# Nanobody design review: Mth938 domain-containing protein

The target is Mth938 domain-containing protein: MASPKIKAVSWGRMEIPDVGDGKDFKLWPGGGREWDWSETGTQHRPGIQIADVEELVVNGATAIVLSRGFQNKLRVEPAVLEYLADKNVSIYIAETREAVTIYSKLAETTPVGGLFHSTC

Starting nanobody, numbered sequentially rather than by an antibody scheme: QGQLVESGGGLVQPGGSLRLSCADAGSTFSRFPVGWYRQAPGKERELVARILIPDMIFYADFVKGRFTISRDNAKSTLYLQMNSLKPEDTAMYYCAKSYSAGGDDEYAYWGQGTRVTVSA

Modelled complex:
Amino acid sequence: MASPKIKAVSWGRMEIPDVGDGKDFKLWPGGGREWDWSETGTQHRPGIQIADVEELVVNGATAIVLSRGFQNKLRVEPAVLEYLADKNVSIYIAETREAVTIYSKLAETTPVGGLFHSTC
Amino acid sequence: QGQLVESGGGLVQPGGSLRLSCADAGSTFSRFPVGWYRQAPGKERELVARILIPDMIFYADFVKGRFTISRDNAKSTLYLQMNSLKPEDTAMYYCAKSYSAGGDDEYAYWGQGTRVTVSA
Repeated sequence: MASPKIKAVSWGRMEIPDVGDGKDFKLWPGGGREWDWSETGTQHRPGIQIADVEELVVNGATAIVLSRGFQNKLRVEPAVLEYLADKNVSIYIAETREAVTIYSKLAETTPVGGLFHSTC
Repeated sequence: QGQLVESGGGLVQPGGSLRLSCADAGSTFSRFPVGWYRQAPGKERELVARILIPDMIFYADFVKGRFTISRDNAKSTLYLQMNSLKPEDTAMYYCAKSYSAGGDDEYAYWGQGTRVTVSA
């Protein structure tokens, strides 16, 4: 199952032809959806939670890219790192432009998933 | 009791070579961005080289082709081949595994370091 391609990213907008257009996304091998932070109560601090990444793992991601936003304001809780490491999932944390680049490169050869945040 | 152990440092004359090694006894480097950093007395720690994903390697400008980073995933070991050493390369050299691809050391795990001294 191929990971969705990201066509474009800019402040407040991502274009993902196989999934849709919007501000924040979860992507996984073969699919994706808009990422609604209210589902888990995620905030910039303390950041991305285990509940935010579980769907990516269940859907077969062996590498996960976690974007921090264009201004690096979104954090990642330490528990997420432990959880993904226990699942043998490679982890990449980056500013959103760099995160898109890493995700796109990994998608060529790897079942990659990602959480993408296109504002701060 | 860090899980990263550097070795291969020592005293060498200008123009000489050293090969630094970093072993990760507790996990594989294949799942992480990895890199070498250095810190001279009284200075801030600075990036020397890192591997973000298999085909994505970065070197600091001062390296200028003199050093080569590589890893052996079967041995969970990171290497830095250092050639044409100069007195200004004198520093403590640290390996790190880091979830962050952005060049900051947030989300990094460090070894204890190995000393490199370049002098007559």

Every structure and binding outcome described here is a computational prediction, not a measurement.

## CDR3 and the target's Ile93 strand

Round 1 puts methionine in place of the binder's Tyr99, which rests against target Leu81, Ile91 and Ile93 and shares a backbone hydrogen bond with Ile93. The variant ranks far lower than the starting design, which remains the incumbent. No reliable pose emerges, but a flexible chain probably covers this hydrophobic patch less well than a ring.

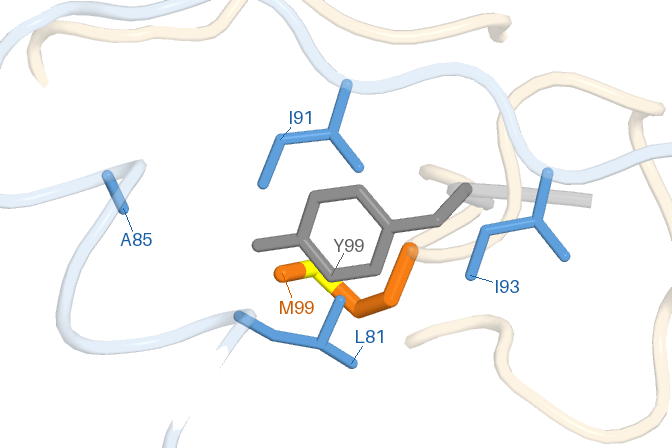
Methionine (orange) in place of Tyr99 (gray), overlaid on the earlier pose, with target Leu81, Ile91 and Ile93 (blue). Only one of the repeated predictions is pictured each time, with dashes for its possible hydrogen bonds; a bond that most other predictions lack is treated as absent in the text.

Round 2 tries tyrosine in place of Ala101, whose backbone also hydrogen-bonds to that of target Ile93. It ranks lower. The complex cannot be modelled with confidence; a bulky residue may fit poorly so close to the strand.

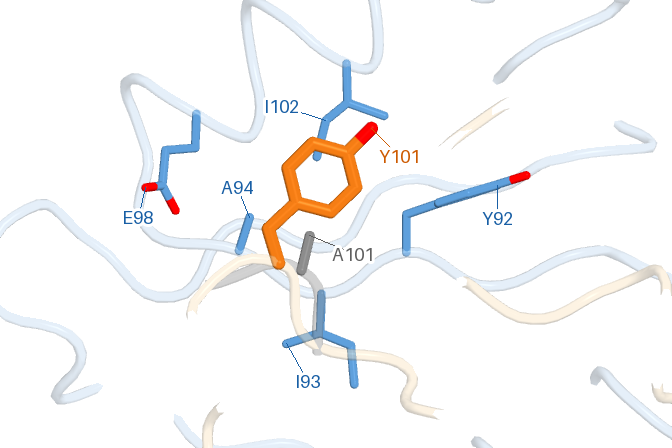
Tyrosine in place of Ala101, near target Ile93, Glu98 and Ile102.

Round 3 puts phenylalanine in place of both Tyr99 and Tyr107. Tyr99 covers the hydrophobic patch, while Tyr107 touches target Ile93 and hydrogen-bonds to the backbone of target Val76. The pair ranks far lower. The pose is uncertain, and although the result suggests that a hydroxyl matters, it cannot say which.

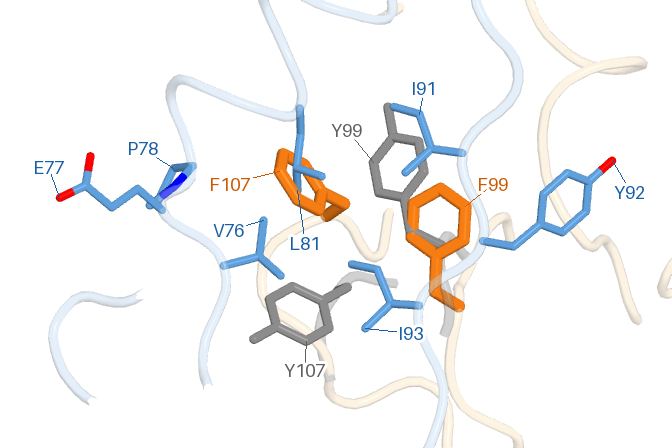
Phenylalanine in place of Tyr99 and Tyr107, overlaid on the earlier pose, with target Val76, Leu81 and Ile93.

Round 4 repeats phenylalanine in place of Tyr107 and adds phenylalanine in place of Leu52, a CDR2 residue that grazes target Tyr92 and Glu98. This too ranks far lower, with no dependable pose. Losing the hydrogen bond to Val76 could explain this round and the previous one, though neither isolates it.

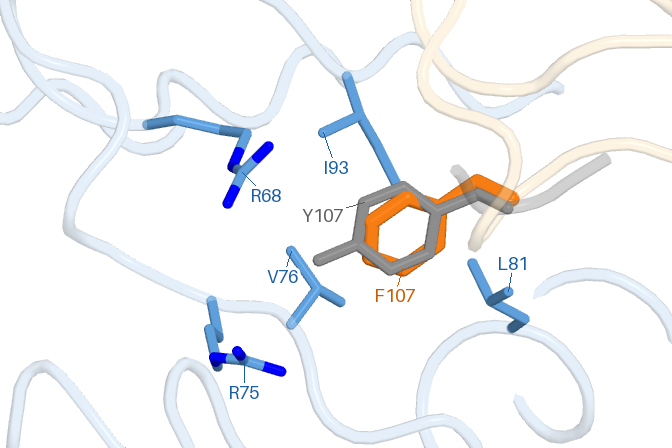
Phenylalanine in place of Tyr107, near target Val76, Leu81 and Ile93.

## CDR1, the Ile102 helix and Arg68

Round 5 tests threonine in place of Ser30, a CDR1 residue with no lasting target contact. The ranking is essentially unchanged, and the incumbent stays. Thr30 is equally unengaged, which probably explains the tie. Elsewhere, binder Asp104 gains a salt bridge to target Arg68, and binder Arg31 leaves target Ser90.

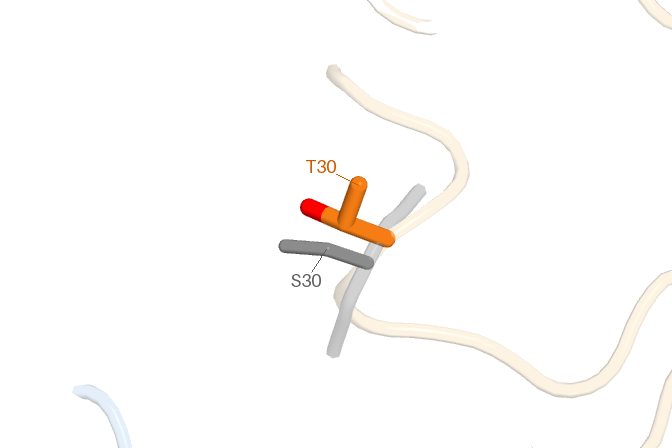
Threonine in place of Ser30, with no target residue close enough to draw.

Round 6 places leucine in place of Ile53, which lies against target Tyr92 and the helix residues Lys105 and Leu106. The variant ranks higher and becomes the incumbent. Leu53 keeps those partners, while binder Arg50 gains a salt bridge to target Glu98, binder Met56 reaches target Ile102, and binder Arg31 loses target Asn88. Moving the side chain's branch outward may let CDR2 settle better against the helix.

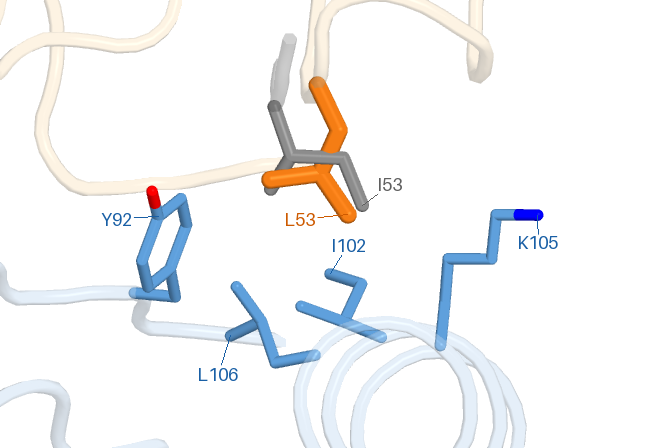
Leucine in place of Ile53, with target Tyr92, Ile102, Lys105 and Leu106.

Round 7 combines asparagine in place of Phe58, which has no steady partner, with aspartate in place of Ser100, which brushes target Ile93. Together they rank higher, and both are carried forward. Asp100 forms a salt bridge with target Arg68, whereas Asn58 only skims target Glu98. The charge pair is a plausible contributor, but the effects are not separated.

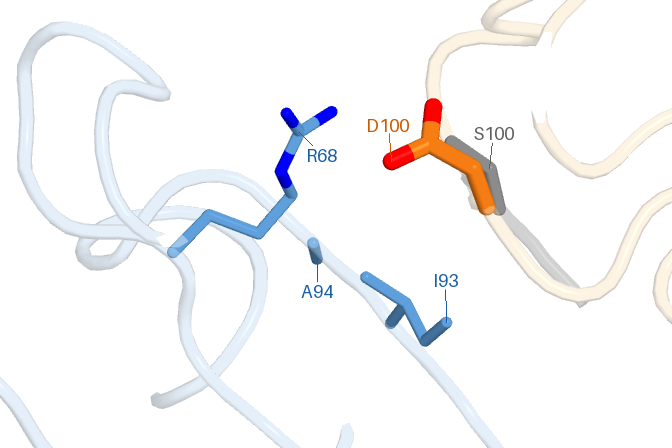
Aspartate in place of Ser100, with target Arg68, Ile93 and Ala94.

Round 8 tries leucine in place of Phe29, which makes no persistent contact with the target. It ranks about level with the incumbent and is not kept. Leu29 also stays off the interface, the likely reason for the tolerance.

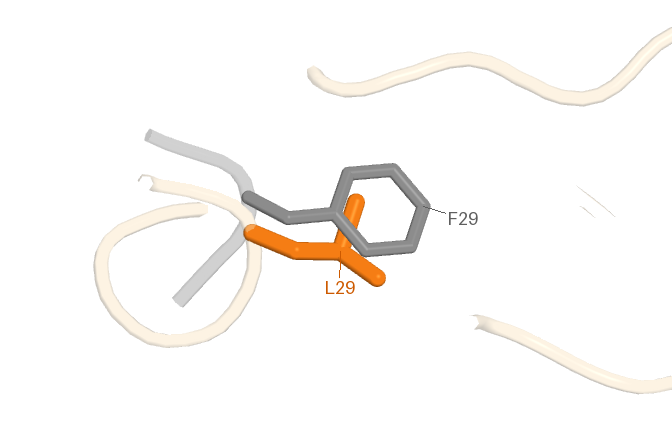
Leucine in place of Phe29, with no target residue near enough to show.

Round 9 pairs tryptophan in place of Met56, which touches target Ile102 and Lys105, with aspartate in place of Glu106, which forms a salt bridge with target Arg75. The result ranks far lower. Without a trustworthy pose, crowding at the helix and the shorter reach of aspartate both remain possible causes.

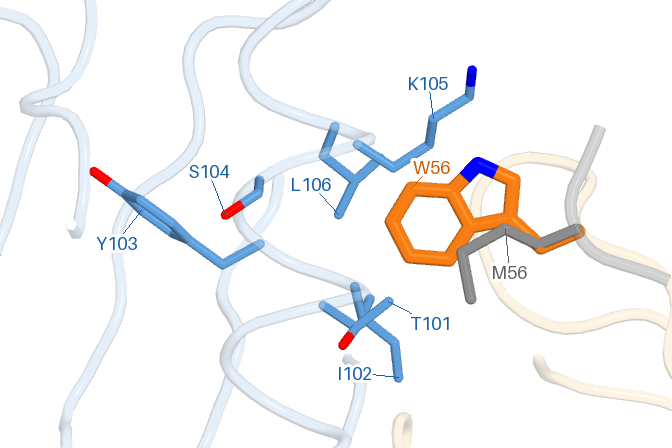
Tryptophan in place of Met56, overlaid on the earlier pose, with target Thr101, Ile102 and Lys105.

Round 10 tests tyrosine in place of Ala101 on the current incumbent, where alanine still pairs with the backbone of target Ile93. It ranks far lower. Tyr101 keeps that hydrogen bond and adds contact with target Glu98 and Ile102, while binder Asp55 loses target Lys105. The ring may intrude on the helix surface that CDR2 uses, so added contact need not be a gain.

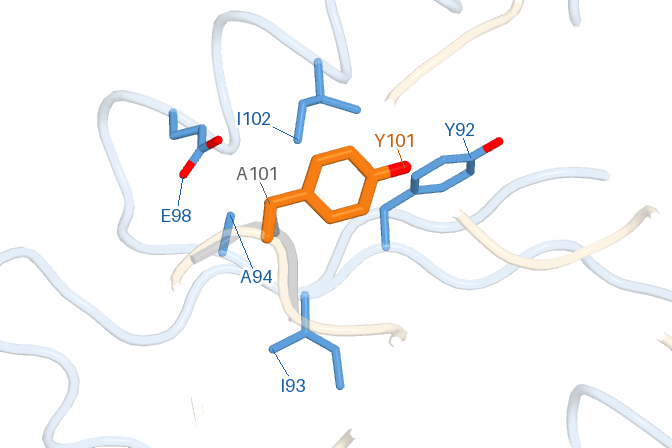
Tyrosine in place of Ala101, with target Ile93, Glu98 and Ile102.

## CDR2 and the target's charged loops

Round 11 puts isoleucine in place of Leu52, still only in glancing contact with target Tyr92 and Glu98. This design ranks higher and takes over as incumbent. Ile52 now sits against target Ile102. Binder Met56, Asp100 and Tyr107 gain contact with target Glu98, Ile93 and Leu81 respectively, although binder Asp55 stops packing against target Lys105. Branching near the backbone seems to improve the fit of both CDR2 and CDR3.

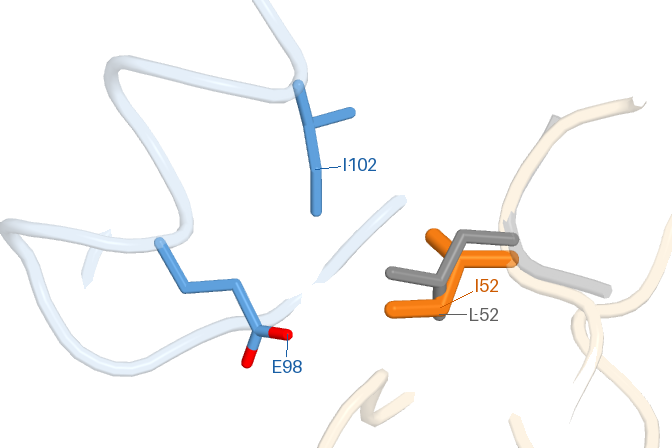
Isoleucine in place of Leu52, with target Glu98 and Ile102.

Round 12 introduces glycine in place of Arg31 and tyrosine in place of Asp100. In the incumbent, Arg31 hydrogen-bonds to target Asn88, and Asp100 pairs with target Arg68 and touches Ile93. The variant ranks far lower. Gly31 scarcely reaches the target strand, Tyr100 hydrogen-bonds to target Asn72 and lies on Ile93 and Ala94, and binder Arg50 loses its bridge to target Glu98. Lost charge pairing or a looser CDR1 could be responsible.

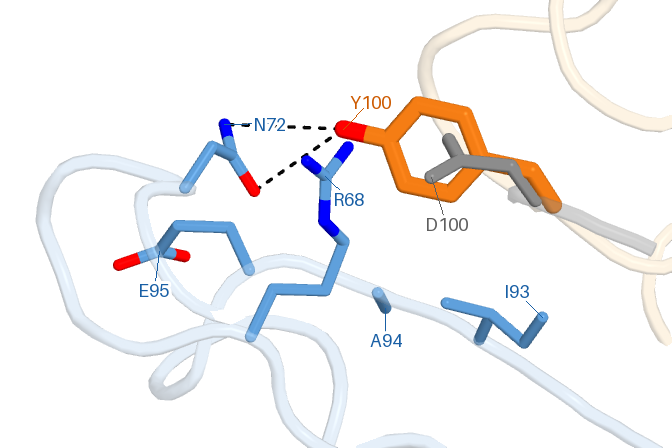
Tyrosine in place of Asp100, with target Arg68, Asn72, Ile93 and Ala94.

Round 13 tries lysine in place of Leu53, which nestles among target Tyr92, Ile102, Lys105 and Leu106. It ranks far lower. Lys53 finds no stable partner and the pose shifts: binder Pro33, Arg50 and Ile52 lose contacts, while binder Gln1, Phe32 and Tyr107 make new ones. A positive charge is probably unwelcome on a hydrophobic patch beside target Lys105.

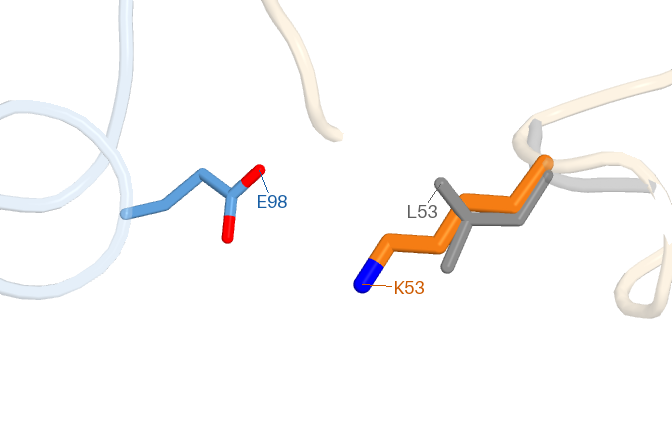
Lysine in place of Leu53, with the old binder overlaid on the new pose and target Glu98 shown.

Round 14 tests alanine in place of Glu106, the salt-bridge partner of target Arg75. The ranking hardly moves, and the incumbent keeps glutamate. Ala106 has no steady contact, suggesting that the bridge contributes little, as is common for charge pairs exposed to water.

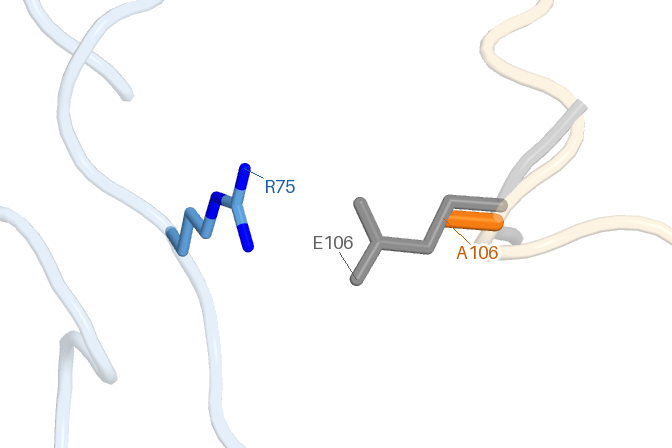
Alanine in place of Glu106, with target Arg75.

Round 15 combines histidine in place of Leu53, on the patch between target Tyr92 and the helix, with tryptophan in place of Tyr107, which hydrogen-bonds to target Val76 and touches Val76, Leu81 and Ile93. The combination ranks far lower. His53 retains only target Leu106, and Trp107 keeps the packing but not the hydrogen bond. Binder Asp55 and Met56 lose target Lys105 and Glu98 respectively, though binder Ile52 gains Tyr92. Either substitution could account for the drop.

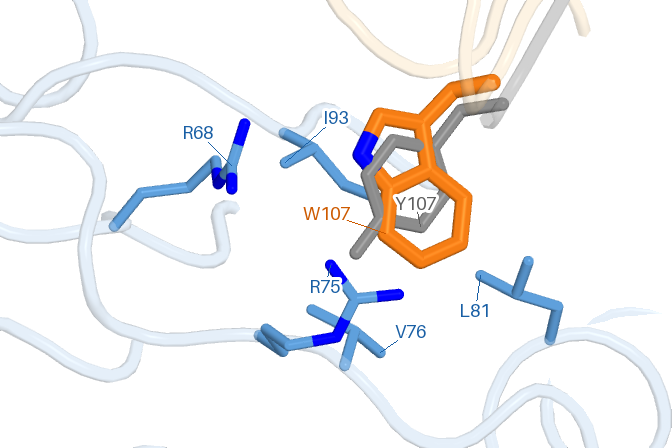
Tryptophan in place of Tyr107, with target Val76, Leu81 and Ile93.

## Around target Tyr92, Arg68 and Ile102

Round 16 puts isoleucine in place of Pro33, the CDR1 residue resting on target Tyr92. It ranks higher and becomes the incumbent. Ile33 meets the same ring, and binder Arg50 loses its salt bridge to target Glu98. These contacts do not explain the gain, though isoleucine may fit the ring better or free the backbone.

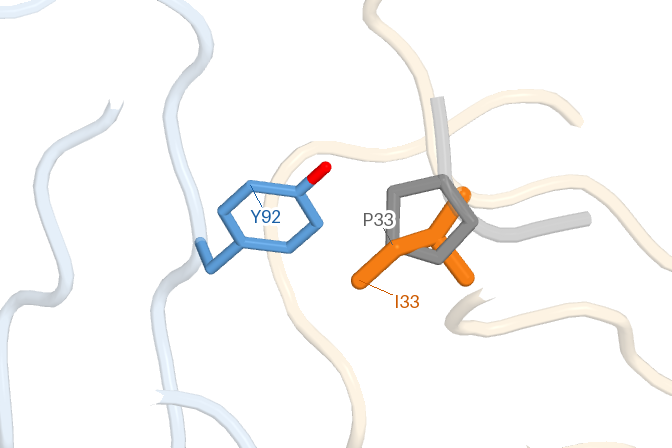
Isoleucine in place of Pro33, with target Tyr92.

Round 17 tries arginine in place of Asp100, which pairs with target Arg68 and leans on Ile93. The charge reversal ranks far lower. Arg100 still touches Ile93 but brings a positive charge close to Arg68. Repulsion is the likely cause, and the return of the bridge from binder Arg50 to target Glu98 does not compensate.

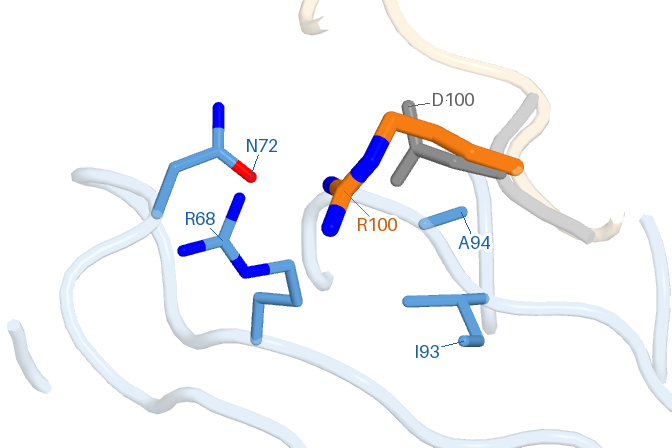
Arginine in place of Asp100, with target Arg68, Asn72 and Ile93.

Round 18 pairs tyrosine in place of Ile52, which contacts target Ile102, with tryptophan in place of Glu106, which bridges to target Arg75. This variant ranks far lower. Tyr52 only grazes target Tyr92, Glu98 and Ile102, while Trp106 trades the bridge for contact with target Pro78. Since the bridge appears dispensable in round 14, poor accommodation of one or both rings seems the likelier cause.

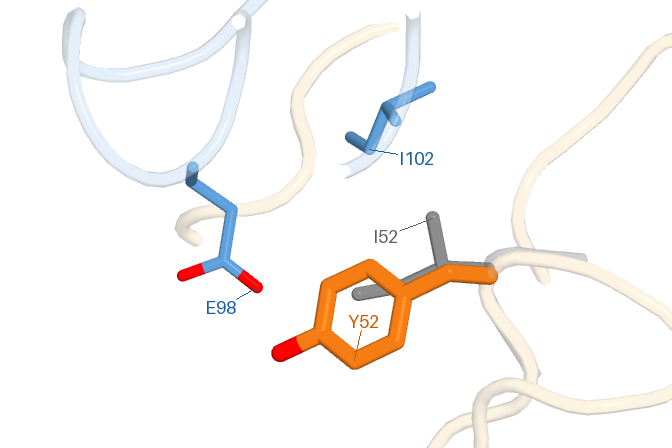
Tyrosine in place of Ile52, with target Glu98 and Ile102.

Round 19 puts leucine back in place of Ile52, the neighbour of target Ile102. It ranks lower, so isoleucine stays. Leu52 still touches Ile102, but binder Leu53 no longer does, and binder Met56 loses target Glu98 and Thr101. As in round 11, isoleucine appears to help position the residues around it.

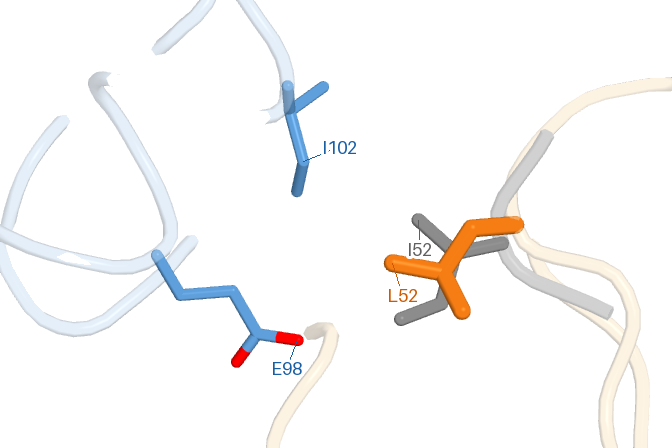
Leucine in place of Ile52, with target Glu98 and Ile102.

## The whole interface

The best design is the incumbent from round 16: QGQLVESGGGLVQPGGSLRLSCADAGSTFSRFIVGWYRQAPGKERELVARIILPDMINYADFVKGRFTISRDNAKSTLYLQMNSLKPEDTAMYYCAKSYDAGGDDEYAYWGQGTRVTVSA

It carries Ile33, Ile52, Leu53, Asn58 and Asp100, ranks far higher than the starting nanobody, and has a confidently predicted interface.

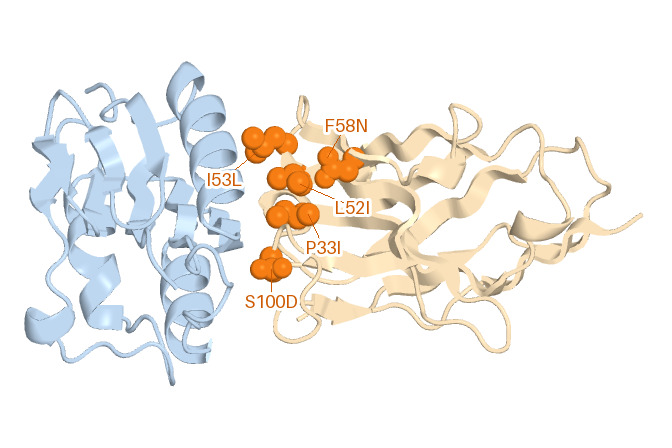
The final complex, with the target pale blue, the binder pale orange and the side chains that differ from the start as orange spheres.

In CDR3, the predictions favor backbone pairing with target Ile93 through Tyr99 and a small Ala101. They favor tyrosine at binder positions 99 and 107 to cover the hydrophobic surface around target Leu81 and Ile93, with Tyr107 also hydrogen-bonding to the backbone of target Val76. Binder position 100 is best served by an acid facing target Arg68, which binder Asp104 also engages.

Against target Tyr92 and the helix, the predictions favor aliphatic side chains of particular shapes: isoleucine at binder positions 33 and 52, and leucine at 53. Binder Met56 lies along the helix and Asp55 pairs with target Lys105, though neither is tested alone. Binder positions 29, 30 and 106 each tolerate the single substitution tried there.

The predictions argue against positive charge at binder positions 53 and 100, methionine at 99 and a bulky ring at 101. Aromatic residues at 52, 53 and 56, and replacements for Tyr107, also warrant caution, although that evidence comes only from paired substitutions.